Interviewer: The target is a bacterial DUF6948 domain-containing protein: MKNILVTTKHRGVFLAQADDDADISLKTLTGLKNGIMVINWRNGKGVQGIAVDGPENCKLSAMSDIPVLHDVTAVFSVTDAAAEKIWNHGK

The starting minibinder is: QSNMSPEKRQALERLAQRTVKAAKEKGLKDADEAALLFYLAFSRAAREFGFETEDYDDFISLSESLMRQ

In silico complex, binder last:
Amino acid sequence: MKNILVTTKHRGVFLAQADDDADISLKTLTGLKNGIMVINWRNGKGVQGIAVDGPENCKLSAMSDIPVLHDVTAVFSVTDAAAEKIWNHGK
Amino acid sequence: QSNMSPEKRQALERLAQRTVKAAKEKGLKDADEAALLFYLAFSRAAREFGFETEDYDDFISLSESLMRQ
């Protein structure tokens, strides 16, 4: 799985895991796992800062798989350090 | 800013009611926990019923209100 941050035209920001062979250049992404919507972020570093350092001072939704996500405007790679905080924190 | 027809407004309200019911049945406690569910429900319905981006704000406002009931 590769860890990504996805933005959409409705000002949506999502953290998710995609298959390693997923085509993330598409404007519609499918089969995303362990998805979390970022509702707001007060991290002082913008959306990219979430992908690099994790969701510090961010409001997050409950986690759920995302079978399809439309209207994708950008995809960012999430660092391993950020991913530990997002999906593996506490264990 | 949404000047949608009465039919689209009714569909949006029914969507909010259905989605909030599903969120509560899943044990989601507030609009923040349910935010992903709300987004996906609206995104899917927008493709079917032709909702516009500005209709999302109305949908979220209504859904947040219904979550508090």

All structures and binding changes here are computed predictions, not observations.

What happens with A11→I + E33→Q + L37→Q?

Designer: Of these binder residues, only E33 has a steady contact, a backbone hydrogen bond with target A62. Predicted binding is stronger, and this becomes the parent sequence. Q33 keeps that bond, Q37 adds one to target S64, and I11 stays off the interface. The added bond may help, though no mutation is tested alone.

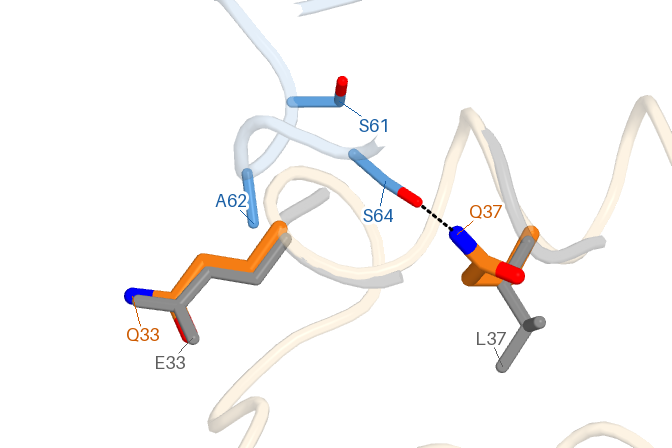
E33→Q + L37→Q near target S61, A62 and S64, with old side chains gray, new ones orange and target residues blue. In every panel, a dashed line is a polar contact in that particular model; the text goes by what most predictions agree on, which may be fewer bonds.

Interviewer: And Y39→G + F42→L + A46→R?

Designer: Y39 hydrogen-bonds to target T8 and lies against H10, G12, F14 and M37. F42 and, faintly, A46 touch target H10. Predicted binding is much weaker. G39 only grazes target M37 and L42 loses contact. R46 bonds to target H10 and D71, apparently too little to replace the tyrosine ring.

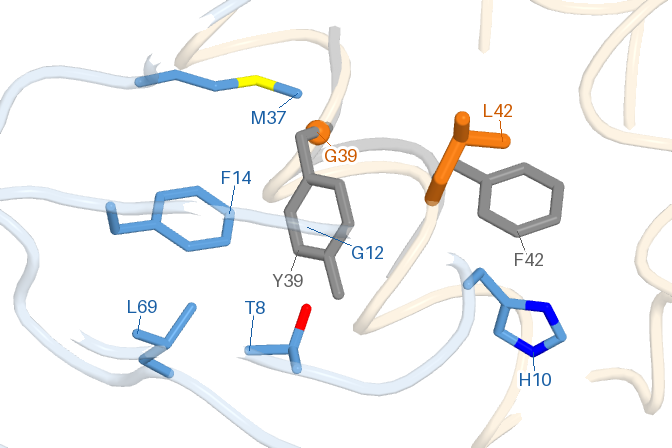
Y39→G + F42→L near target T8, H10, F14 and M37.

Interviewer: What about L36→F + Y39→A?

Designer: L36 nestles among target F14, M37, S64 and I66, sharing the first two with Y39. The trial gives much weaker predicted binding. No reliable bound arrangement emerges, perhaps because two central anchors change together.

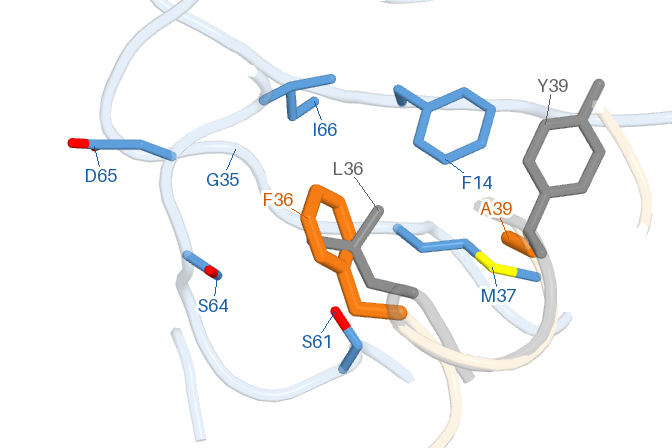
L36→F + Y39→A near target F14, M37, S64 and I66.

Interviewer: How does D32→W + F42→H + S43→Q fare?

Designer: D32 touches target I39 and forms a salt bridge with K59, while F42 meets target H10 and S43 brushes H70. Predicted binding weakens sharply. W32 reaches target L60 and Q43 bonds to the target's H70 backbone, but the salt bridge and F42's contact disappear. Extra bulk may be a poor substitute for paired charges.

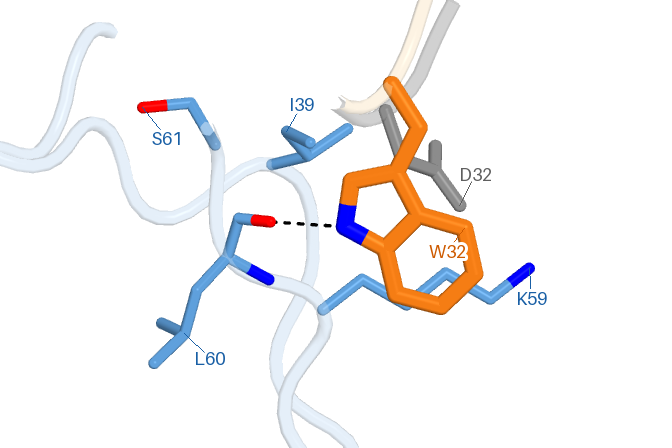
D32→W near target I39, K59 and L60.

Interviewer: And L40→Y + T53→I?

Designer: L40 rests on target I66, and T53 hydrogen-bonds to target H10. Binding is predicted to be far weaker. Y40 meets target V68 instead, I53 lacks the hydroxyl for that bond, and binder Q37 and F42 lose their contacts. The larger ring may displace helix 2.

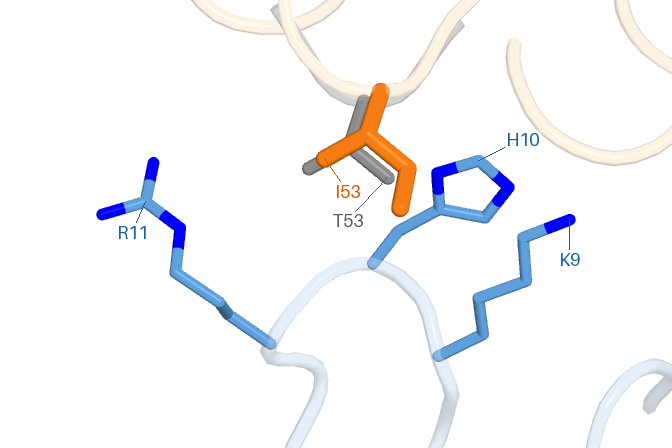
T53→I near target K9, H10 and R11.

Interviewer: What does D32→N + A35→L + D57→H do?

Designer: The aspartates pair with target K59 and R11, and A35 touches target I39. Predicted binding is weaker. L35 adds target M37 and H57 hydrogen-bonds to R11, but both salt bridges vanish, which plausibly outweighs those gains.

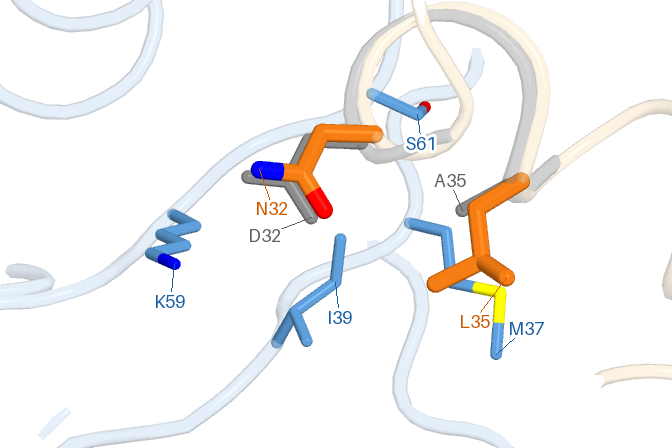
D32→N + A35→L near target M37, I39 and K59.

Interviewer: And A35→V + F42→L + R47→K?

Designer: A35 meets target I39, F42 meets target H10, and R47 lies against target H70 while pairing with D71. Predicted binding is essentially unchanged, so the parent sequence stays. L42 and K47 lose contact, V35 adds target M37, and binder T53 engages target K9 through R11. Either gains offset losses or these contacts matter little.

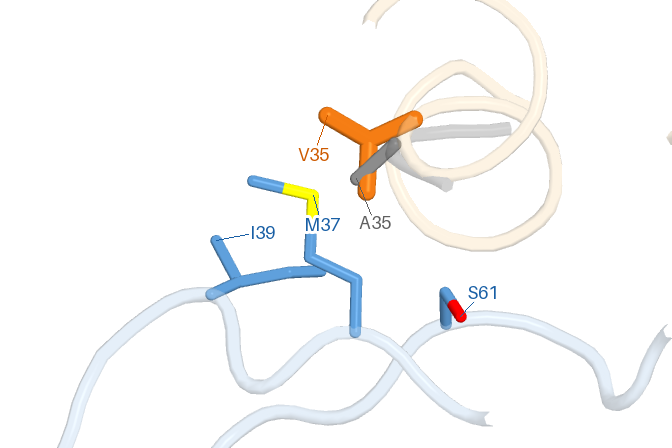
A35→V near target M37, I39 and S61.

Interviewer: What comes of L36→Q + L40→W?

Designer: Both leucines touch target I66, with L36 also covering F14, M37 and S64. Predicted binding comes out much weaker. Q36 finds hydrogen bonds but leaves target F14, W40 stays on I66, and binder Q33, Q37 and T53 lose their hydrogen bonds. A polar amide probably suits this greasy patch poorly, and tryptophan may crowd it.

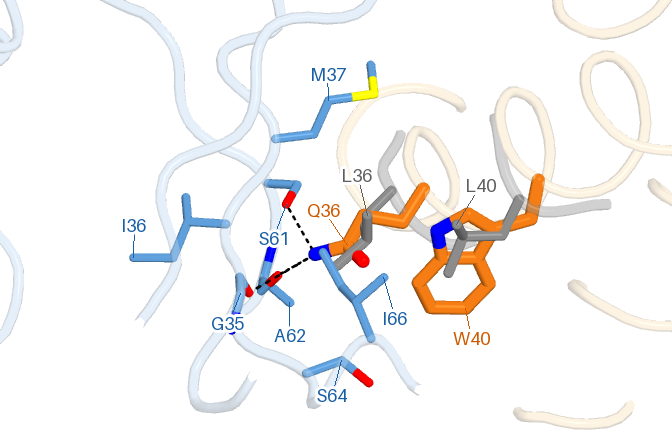
L36→Q + L40→W near target G35, M37, S61 and I66.

Interviewer: How about L36→R + Q37→W + Y39→R?

Designer: L36 and Y39 cover target F14 and M37, and Q37 bonds to target S64. Far weaker binding is predicted. The binder has no dependable placement, plausibly because two positive charges would face a nonpolar surface.

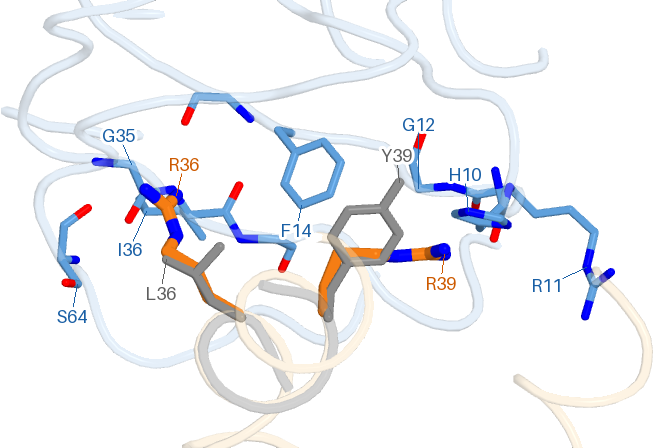
Y39→R + L36→R overlaid on the parent's pose, near target H10, F14 and M37.

Interviewer: And R47→V + E64→A?

Designer: R47 contacts target H70 and D71, while binder E64 has no steady partner. Predicted binding strengthens, and both mutations join the parent sequence. V47 still touches H70 without the salt bridge, and A64 stays off the interface. That bridge seems dispensable, but the contacts don't explain the gain.

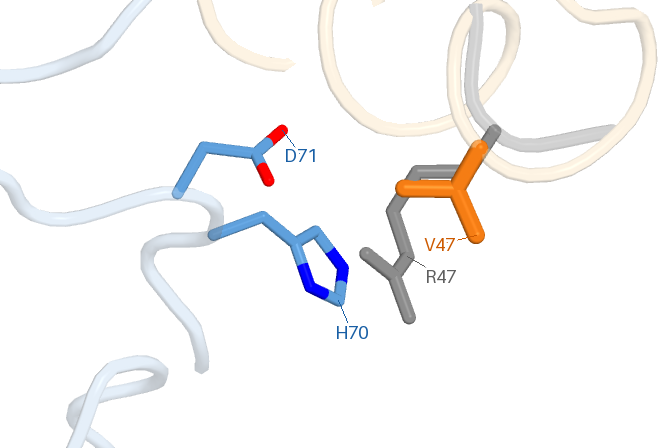
R47→V near target H70 and D71.

Interviewer: What happens with L28→M + Q33→K + E52→D?

Designer: Loop residues L28 and E52 skim target A62 and H10 respectively, and Q33 bonds to A62 through its backbone. Predicted binding is weaker. Those contacts persist, while binder Y56 replaces T53 in packing against H10. The cause is unclear.

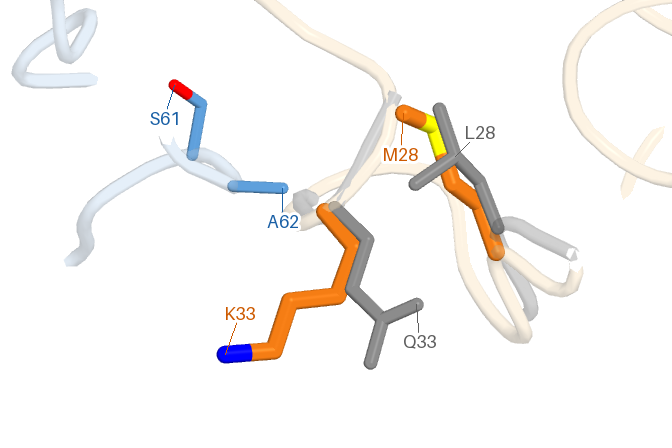
Q33→K + L28→M near target S61 and A62.

Interviewer: And Q37→H + A46→V + Y56→F?

Designer: Q37 bonds to target S64, A46 grazes target H10, and Y56 lightly meets target H10, R11 and M37. This trial leaves predicted binding much weaker. H37 hardly reaches S64, V46 and F56 make no steady contact, and target H10 loses F42's packing and T53's bond. The two missing hydrogen bonds may contribute.

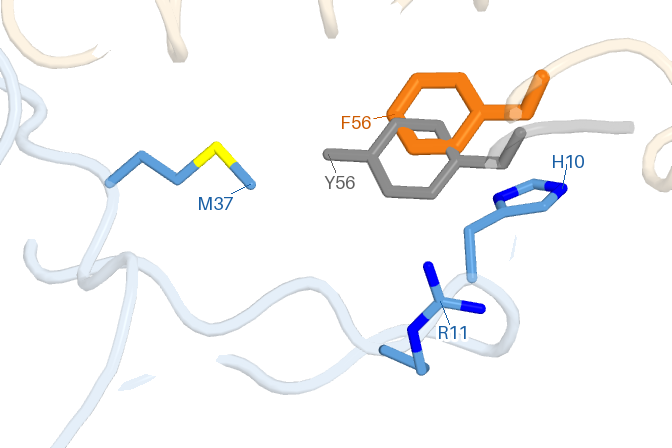
Y56→F near target H10, R11 and M37.

Interviewer: What about Q1→S + K8→Q + R44→Q?

Designer: None of the three steadily touches the target. Binding is predicted to be stronger, making this the parent sequence. Q44 hydrogen-bonds to target H70, while S1 and Q8 remain off the interface. That bond is the likeliest reason, although it isn't isolated.

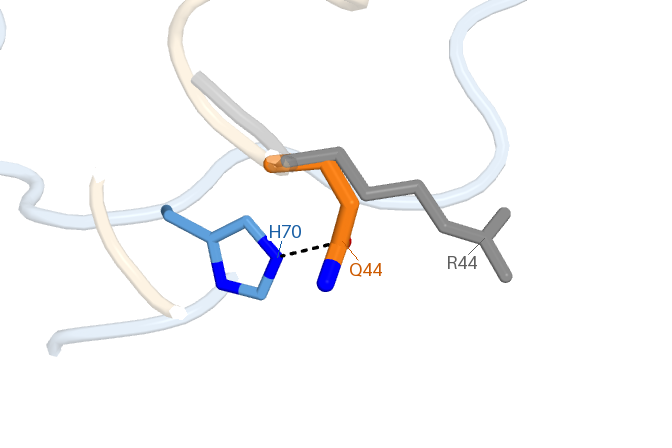
R44→Q near target H70.

Interviewer: How does L36→K + Q37→S + V47→Y fare?

Designer: L36 occupies the nonpolar patch, Q37 bonds to target S64, and V47 touches target H70. Predicted binding is far weaker, with no trustworthy bound structure. Burying lysine's charge is probably costly, though the other mutations may add to the loss.

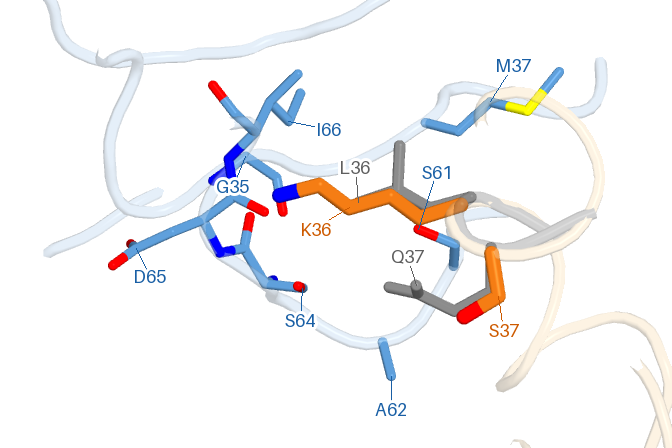
L36→K + Q37→S overlaid on the parent's pose, near target M37, S64 and I66.

Interviewer: And L36→Q + S43→Q + E52→T?

Designer: L36 sits in that same patch, while S43 and E52 brush target H70 and H10. Predicted binding weakens. Q36 bonds to the target backbone and keeps target M37 and I66, but again loses F14. Q43 engages target L69 and H70. The new hydrogen bonds seemingly fail to repay the lost nonpolar packing.

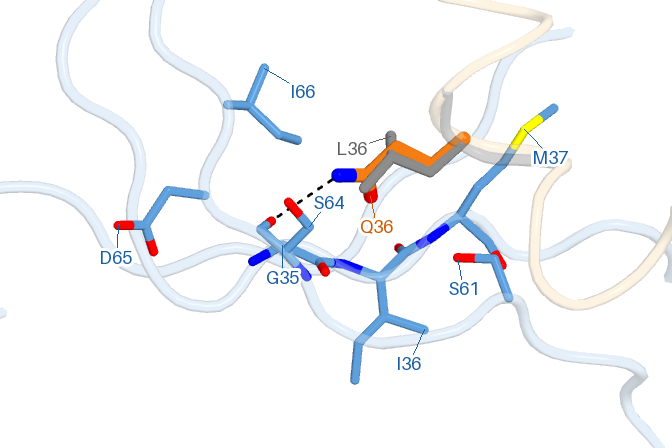
L36→Q near target I36, M37, S64 and I66.

Interviewer: What does Q33→F + A35→M + L36→F do?

Designer: Q33 bonds to target A62, A35 meets target I39, and L36 spans target F14, M37, S64 and I66. The prediction is much weaker binding. F36 touches more residues and M35 keeps I39, but F33 loses the backbone bond, and binder Q37 and L40 lose their contacts. The combined bulk may unseat the helix.

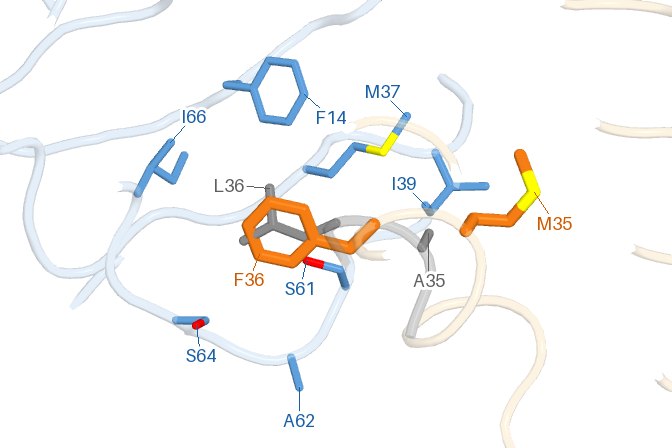
L36→F + A35→M near target F14, M37, I39 and I66.

Interviewer: And L36→P + Y39→H + Y56→L?

Designer: L36 and Y39 share target F14 and M37, and Y56 skims target H10, R11 and M37. Predicted binding weakens greatly, and no convincing complex forms. Proline likely disrupts helix 2, while histidine offers a smaller, more polar ring.

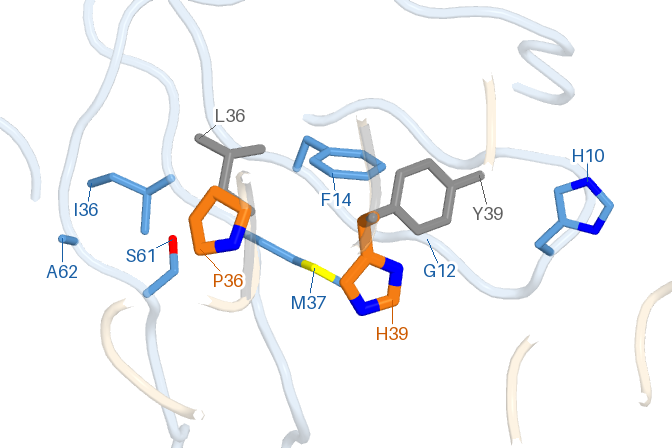
Y39→H + L36→P overlaid on the parent's pose, near target H10, F14 and M37.

Interviewer: Which design is best overall?

Designer: The one carrying Q1→S + K8→Q + A11→I + E33→Q + L37→Q + R44→Q + R47→V + E64→A, whose predicted binding is much stronger than the starting design's: SSNMSPEQRQILERLAQRTVKAAKEKGLKDADQAALQFYLAFSQAAVEFGFETEDYDDFISLSASLMRQ

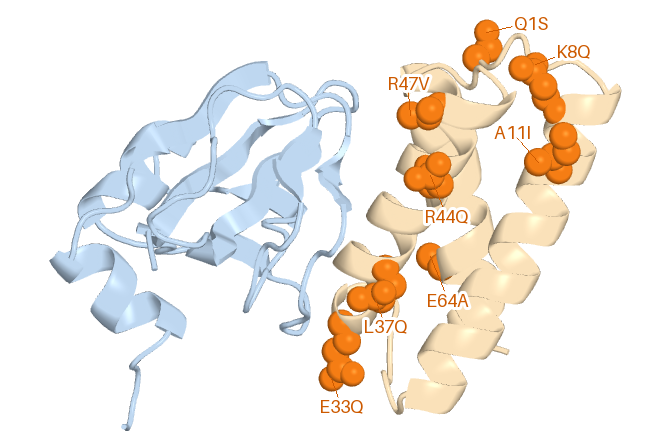
The final complex, with the target pale blue, the binder pale orange and mutated side chains as orange spheres.

Interviewer: What does this target want from a binder?

Designer: The predictions favor a helix laying leucines at 36 and 40 and tyrosine at 39 across target F14, M37 and I66. Around that core, they favor glutamines at 37 and 44 for target S64 and H70, threonine at 53 for target H10, and aspartates at 32 and 57 for target K59 and R11. Small nonpolar residues suit 35, and valine suffices at 47.

They disfavor charge, polarity, proline or extra bulk at 36, large rings at 40, replacing Y39, and giving up the aspartates' salt bridges. Because the mutations come in groups, each preference remains an inference.